Nanobody variants against archaeal prefoldin subunit alpha

The target is prefoldin subunit alpha from Archaea: MSGTSKEELYTELKALDEEVKALNSHLERIDEQLSELGSSKRVVNEFSELKKGEELRVLLSSGIYVKAELADTKNLMVNVGANVSVEKTPEEVAKILDSQLVELSGYRESLVGQMRTIIKRIEEIQKEFE

The starting nanobody, numbered sequentially along its chain, is: QVQLAESGGGLVQAGGSLRLSCAASGRDYSLPNMGWFRQAPGKERDFVAGIDVFDGETYYADSVKGRFTITRDNYKNTLYLQMDSLKPEDTAVYYCKGSFNFNFDSPGDSVWGQGTLVTVSS

Folding the sequences together gives this model.
């Protein structure tokens, strides 16, 4: 305290508060992406249990569906970007989804660690004002 | 938050070469899906090159196939674009994009770099 003015501590506190808000927003986006990856994995696993000729409902637009029959149970068509699609087995897709879930989960833990450190510093500063 | 920083742009004469780098900053993670895009003045941002997350296969826009080579150093978490036999029509701002999904066009949590300008004079 004696080496740092209240004005400097208040400025730091404001900056830390903004950082916490930014991290919270980022964590929410990460959690949404984790949920999407998890749902994709579940869908891929369920797809692998389907039989050729099985009836599916395919979304055309906004609540409008067409009935279709499953033609290929060996490969999924995966858009890897820039309108480039490749055929991959459900097993290949599931392996990549698992890897991405691990990496994104690790990133999430890193952000939580950063959040915890910042909150601890905020609490330390707040005690200096009591 | 992950930040991507492109470098290696500049002014080069037609027929010349440049090597672009894209470094991802951040700790204890990687961006599995990365690629290069470019935007010429007055035009839409276009795909240039990508590496898929499955087998590491490389994909190129037809306009650059055979002249550009994308590579990735997972150790340094860095993406490269070797550009050879450059043409005036390659003039653009080049962007690096990364994400945690298998589709580099996906709207998920994607990160774009600030861009590096490449100018190819005739």
């Amino acid at each position: 305290m004696s080496g740092t003015s209240k004005e400097e501590l208040y400025t730091e506190l404001k900056a830390l508060d903004e950082e916490v808000k930014a991290l919270n927003s980022h964590l929410e986006r990460i959690d949404e992406q984790l949920s999407e990856l998890g749902s994709s994995k579940r869908v891929v696993n369920e797809f692998s249990e389907l039989k050729k000729g099985e009836e599916l409902r395919v979304l055309l637009s906004s609540g409008i569906y067409v009935k279709a029959e499953l033609a290929d149970t060996k490969n999924l068509m995966v858009n890897v970007g820039a309108n480039v699609s490749v055929e991959k087995t459900p097993e290949e897709v599931a392996k990549i989804l698992d890897s991405q879930l691990v990496e994104l989960s690790g990133y999430r833990e890193s952000l939580v660690g950063q959040m915890r450190t910042i909150i601890k510093r905020i609490e330390e500063i707040q005690k200096e004002f009591e | 938050q992950v930040q991507l920083a492109e470098s290696g742009g500049g002014l080069v004469q037609a027929g010349g070469s440049l090597r672009l780098s894209c470094a991802a900053s951040g700790r204890d993670y990687s961006l599995p899906n990365m690629g290069w895009f470019r935007q010429a003045p007055g035009k839409e941002r276009d795909f240039v090159a990508g590496i898929d997350v499955f087998d590491g296969e490389t994909y190129y826009a037809d306009s650059v196939k055979g002249r550009f080579t994308i590579t990735r150093d997972n150790y340094k978490n860095t993406l490269y674009l070797q550009m050879d036999s450059l043409k005036p029509e390659d003039t653009a701002v080049y962007y690096c994009k990364g994400s945690f999904n298998f589709n580099f066009d996906s709207p998920g949590d994607s990160v774009w770099g600030q861009g590096t300008l490449v100018t190819v004079s005739s």

All structures and outcomes here are computed predictions, not measurements.

The change p.Phe100Gly, in CDR3, is predicted to make the binder less potent at binding the target. The phenylalanine rests against the target's helical Glu103, Leu104 and Tyr107, and with glycine the complex cannot be modelled with confidence. Removing the ring probably takes away a nonpolar anchor, so the starting design remains the current lead.

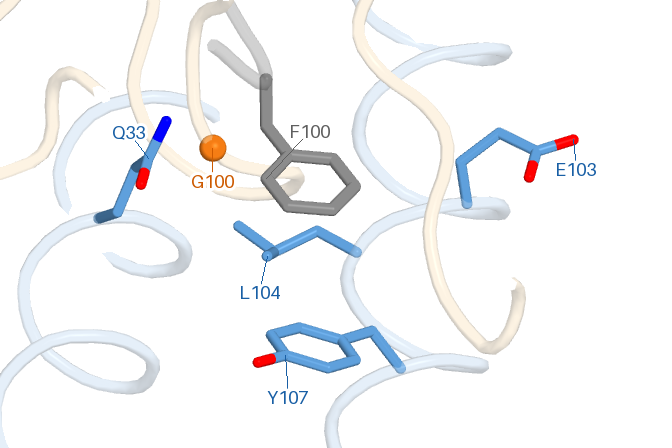
The p.Phe100Gly variant overlaid on the earlier pose by target Glu103, Leu104 and Tyr107, with the old side chain gray, the new one orange and target residues blue. In every panel, a dashed line is a polar contact in that particular model; the text counts only contacts that most of the models share.

In CDR1, p.Asn33Ser likely leaves complex formation unaffected. Neither asparagine nor serine holds a steady contact with the target, so shortening this polar side chain has little to alter. The change is not kept.

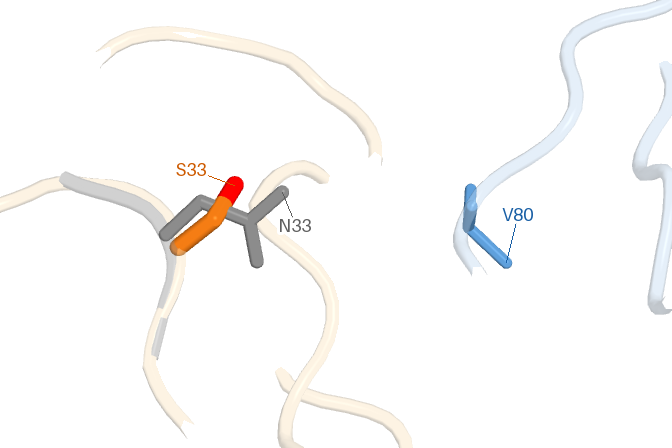
The p.Asn33Ser change, shown with target Val80.

It seems that p.Asp109Phe, in CDR3, is favorable to predicted binding. The aspartate only grazes the target's His26, Arg29, Ile30 and Gln33. Phenylalanine packs against the first three and also reaches target Leu104 and Tyr107. A large ring plausibly covers this partly nonpolar helical surface better than a short, charged group can. This variant becomes the current lead.

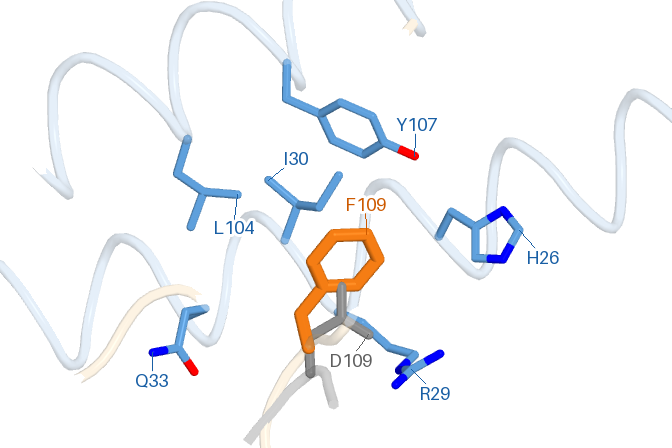
The p.Asp109Phe change among target His26, Arg29, Ile30, Gln33, Leu104 and Tyr107.

The model suggests that p.Phe54Leu, in CDR2, leaves affinity far lower than before. The phenylalanine lies against the target's Val78, Val80, Lys88, Val93 and Ile96, where strands meet a helix, and the leucine variant yields no reliable placement. Since leucine is also hydrophobic, the site appears to need the size or flat shape of the ring. Phe54 stays.

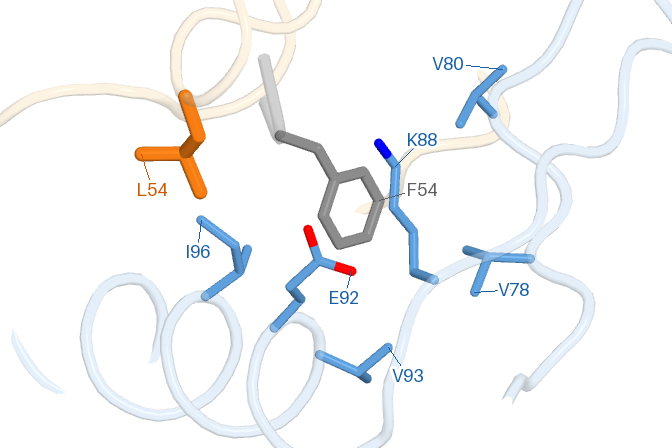
The p.Phe54Leu variant overlaid on the earlier pose, with target Val78, Val80, Lys88, Val93 and Ile96.

Modelled engagement of the target intensifies with p.Asn101Gly, in CDR3. Both residues hydrogen-bond to target Gln100 through their backbone, but the surroundings shift. The binder's Val2 and Tyr59 gain hydrogen bonds to target Tyr107 and Val80 respectively, while its Phe100, Asn103 and Phe104 each lose one. Glycine may let the loop settle more comfortably, though this exchange of contacts does not clearly explain the gain. The variant is the new current lead.

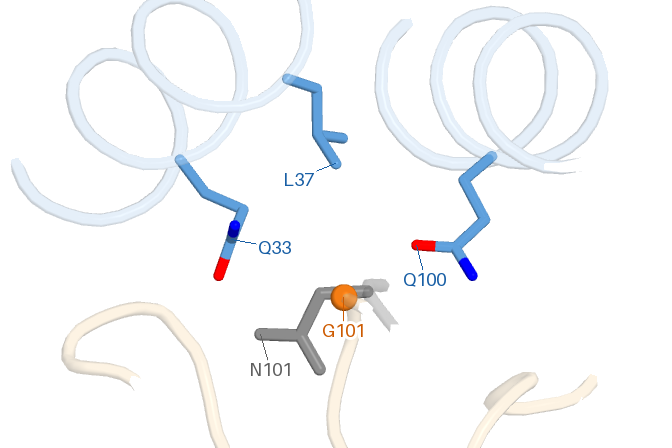
The p.Asn101Gly change beside target Gln33, Leu37 and Gln100.

At the same position, p.Gly101Leu renders the binder less potent in the prediction. Leucine keeps the backbone bond to target Gln100 and adds packing on target Leu37, and binder Phe104 regains its bond to target Val80. However, binder Val2 loses its bond to target Tyr107, and binder Tyr29 and Phe54 give up some packing. The added bulk seems to cost more elsewhere than it earns locally, and Gly101 is retained.

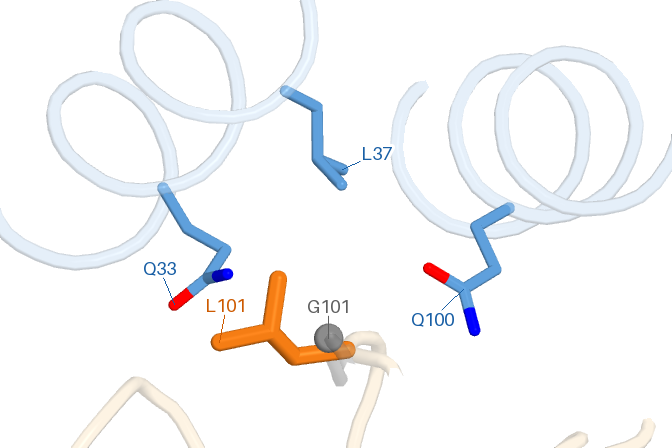
The p.Gly101Leu change beside target Gln33, Leu37 and Gln100.

The CDR3 pair p.Gly101Glu/p.Pro107Ala likely disfavors complex formation. Glutamate offers only the same backbone bond to target Gln100. The proline skims target Gln33 and Glu36, and the alanine merely brushes target Arg29. Binder Asn103 and Phe104 recover their hydrogen bonds, while Val2 and Tyr59 lose theirs. The result fits a preference for glycine, but losing the rigid proline could also matter. Neither change is kept.

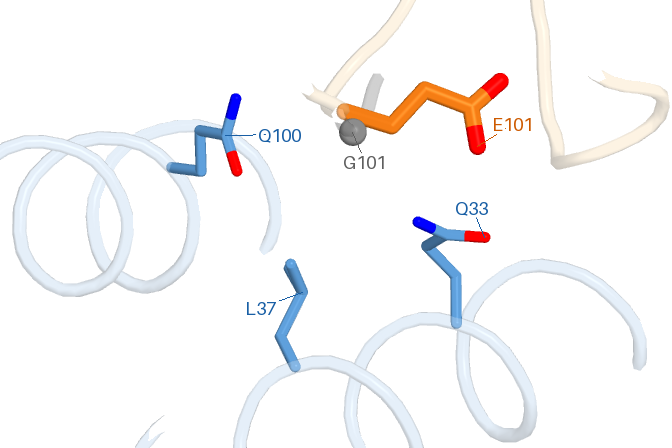
The p.Gly101Glu change of this pair, with target Gln33, Leu37 and Gln100.

Placed in the current lead, the CDR1 change p.Tyr29Val appears favorable to predicted binding. Tyrosine packs on target Glu103 and Tyr107, and valine on Tyr107 alone. Farther off, binder Asn103 gains hydrogen bonds to target Asn79 and Gly81, and binder Phe104 pairs its backbone with target Val80, although binder Tyr59 loses contacts there. A compact side chain may let the whole binder seat better. This variant takes over as the current lead.

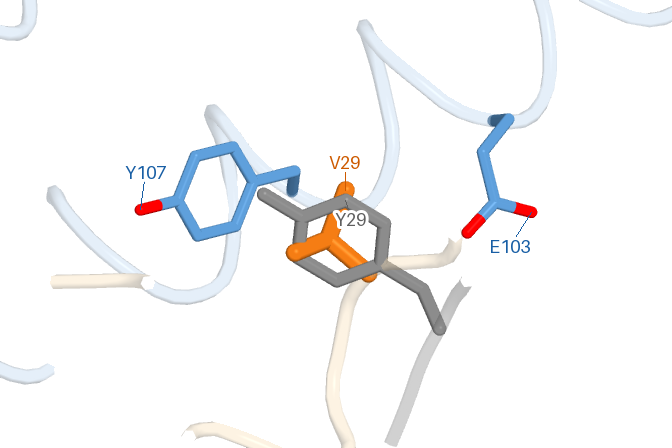
The p.Tyr29Val change next to target Glu103 and Tyr107.

The model puts affinity lower than before with p.Pro32Met, also in CDR1. Proline packs on target Gln100, whereas methionine finds no lasting contact. Binder Arg27 gains a salt bridge to target Glu103, but binder Val2 and Val29 lose contacts with target Tyr107, and binder Ser30 loses its backbone bond to Glu103. Proline probably holds the loop in a useful shape, and it stays.

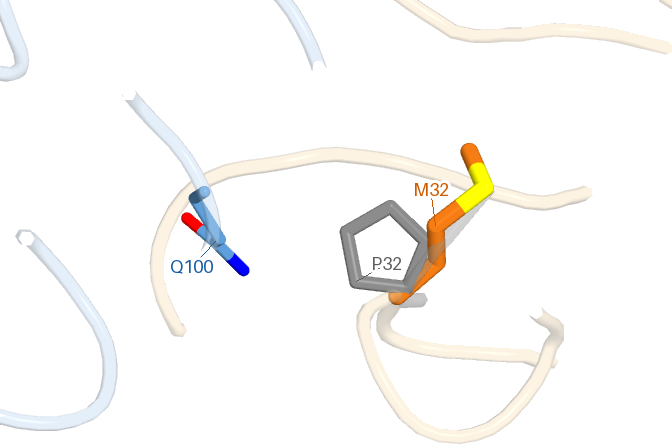
The p.Pro32Met change near target Gln100.

Predicted engagement wanes with the CDR3 change p.Phe104Leu. The phenylalanine covers the target's Val80, Gly81 and Ala82 and forms a backbone-to-backbone bond with Val80. Leucine keeps none of this, and binder Asn103 loses its bonds to target Asn79 and Gly81. Binder Tyr59 picks up contacts on the vacated stretch, apparently without making up the loss. The change is dropped.

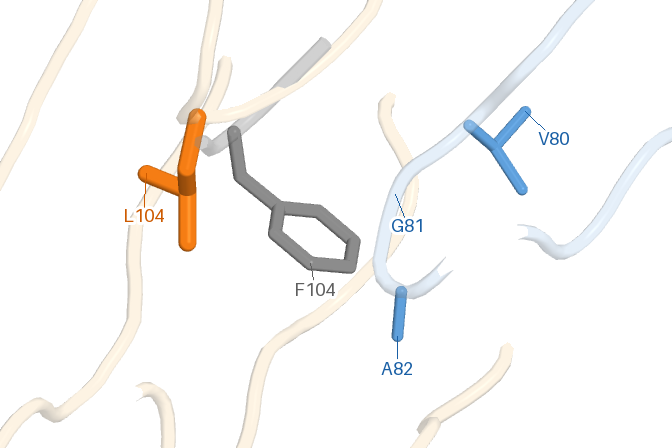
The p.Phe104Leu change at target Val80, Gly81 and Ala82.

Back in CDR1, p.Pro32Tyr is expected to make the binder less potent. Tyrosine trades proline's packing on target Gln100 for packing and a hydrogen bond on target Glu103. As with methionine, binder Val2, Val29 and Ser30 lose contacts, and binder Asp55 now also sits near the like-charged target Glu92. Two unlike replacements causing similar losses point to a role for proline in shaping the loop. The current lead stands.

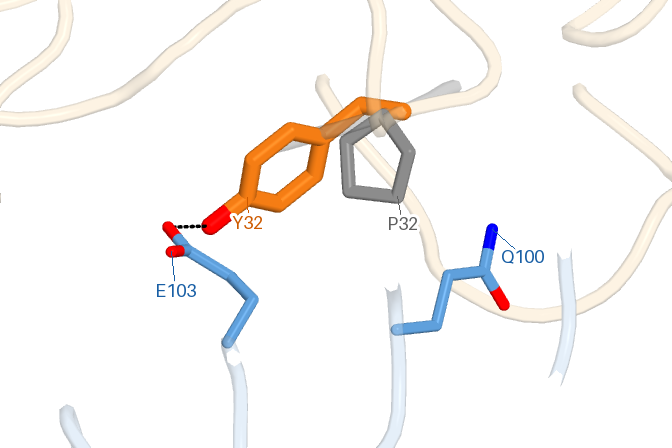
The p.Pro32Tyr change with target Gln100 and Glu103.

The change p.Val29Ile likely makes no difference to complex formation. Isoleucine keeps valine's packing on target Tyr107 and extends to target Glu103. Either branched aliphatic side chain seems to fit, with no evident reward for the extra carbon, so Val29 is retained.

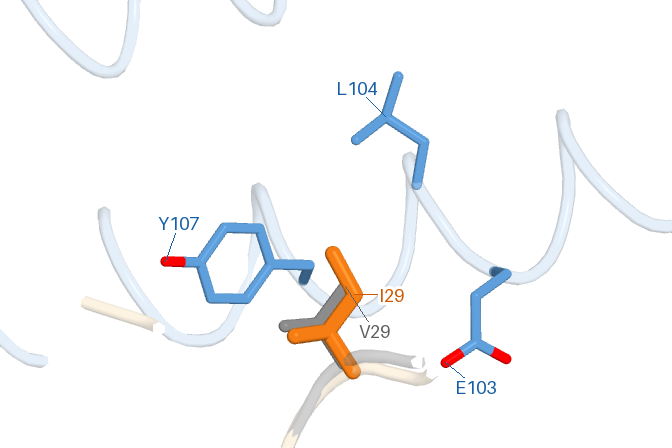
The p.Val29Ile change by target Glu103, Leu104 and Tyr107.

It seems that p.Val29Phe/p.Pro32Met is unfavorable to predicted binding. Valine's contact with target Tyr107 and proline's with target Gln100 both vanish, and neither new residue touches the target steadily. Binder Arg27 again forms a salt bridge to target Glu103 while binder Val2 and Ser30 lose their bonds. The pattern resembles that of methionine alone, so the loss cannot be pinned on phenylalanine. Both changes are set aside.

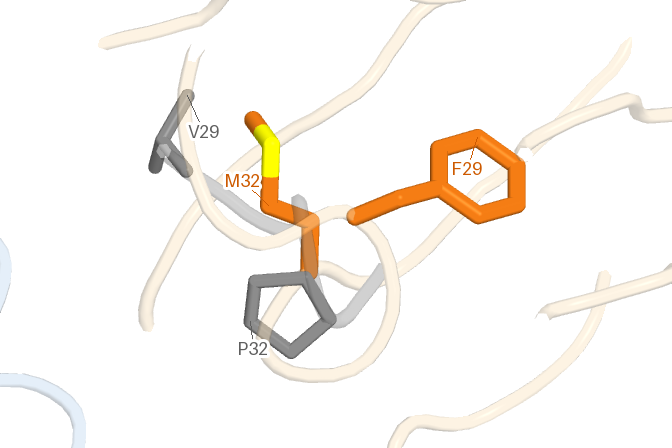
The p.Val29Phe/p.Pro32Met pair, with the old binder overlaid on the new pose and no target residue close enough to draw.

The model suggests that p.Phe104Ser leaves affinity about where it was. Serine gives up the phenylalanine's packing and backbone bond, only grazing target Val80. As with leucine, binder Asn103 loses two hydrogen bonds and binder Tyr59 gains contacts. The ring is evidently not indispensable, and the contacts do not explain why serine is tolerated when leucine is not. Phe104 remains in the current lead.

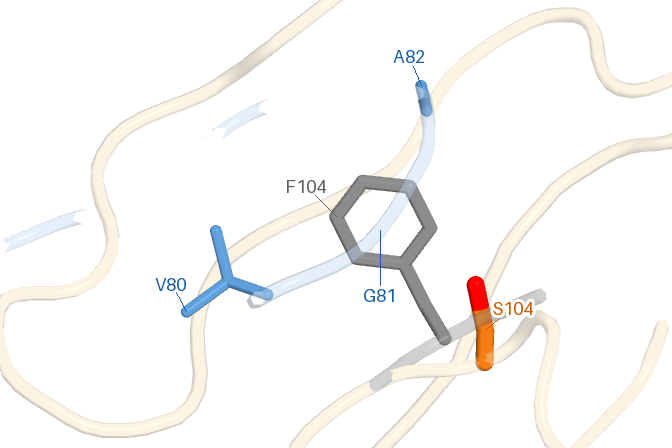
The p.Phe104Ser change at target Val80, Gly81 and Ala82.

Computed engagement intensifies with the CDR3 pair p.Phe102Leu/p.Asp105Glu. Leucine keeps the phenylalanine's packing on target Val78, Ile96 and Leu97 but no longer reaches Val93. Glutamate keeps the aspartate's hydrogen bond to the backbone of target Ala82, without its packing on Gly81. Binder Asn103 switches a bond from the backbone of target Gly81 to that of Asn79. The loop may fit the strand more easily, but neither change can be credited alone. Both are carried forward.

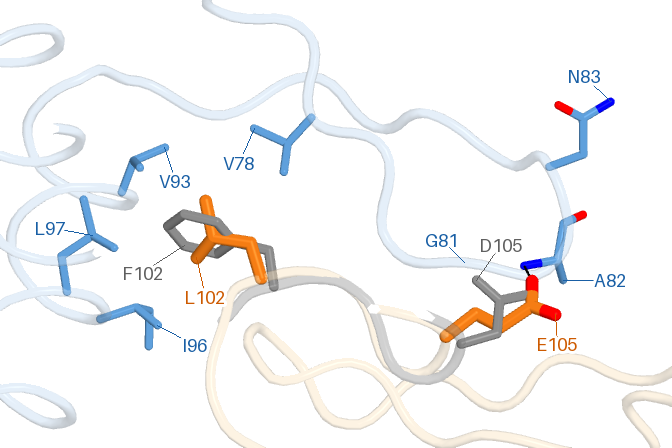
The p.Phe102Leu/p.Asp105Glu pair with target Val78, Gly81, Ala82, Val93, Ile96 and Leu97.

The best design overall is this last variant, p.Tyr29Val/p.Asn101Gly/p.Phe102Leu/p.Asp105Glu/p.Asp109Phe relative to the start. It is predicted to bind far better than the starting nanobody, with a confidently modelled interface.

Its sequence is: QVQLAESGGGLVQAGGSLRLSCAASGRDVSLPNMGWFRQAPGKERDFVAGIDVFDGETYYADSVKGRFTITRDNYKNTLYLQMDSLKPEDTAVYYCKGSFGLNFESPGFSVWGQGTLVTVSS

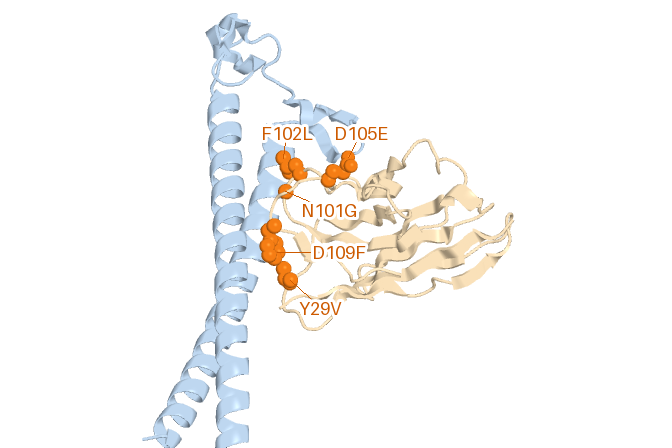
The final complex, with the target pale blue, the binder pale orange and side chains that differ from the start as orange spheres.

The predictions favor a binder with aromatic rings at three positions: Phe54 on the target's hydrophobic patch around Val78, Val80 and Ile96, Phe100 by target Leu104, and Phe109 against target His26, Arg29 and Ile30. Around these they favor glycine at binder position 101, proline at 32, and valine or isoleucine at 29, facing target Tyr107. Along the target's Val78 to Ala82 stretch, they favor Leu102 and Glu105 as a pair, with binder Asn103 supplying hydrogen bonds and either phenylalanine or serine at 104.

They disfavor leucine at binder positions 54, 101 and 104, glycine at 100, and replacing Pro32 with a bulky residue. A new contact or salt bridge is not enough to raise predicted affinity when the same change loosens the binder's hold elsewhere.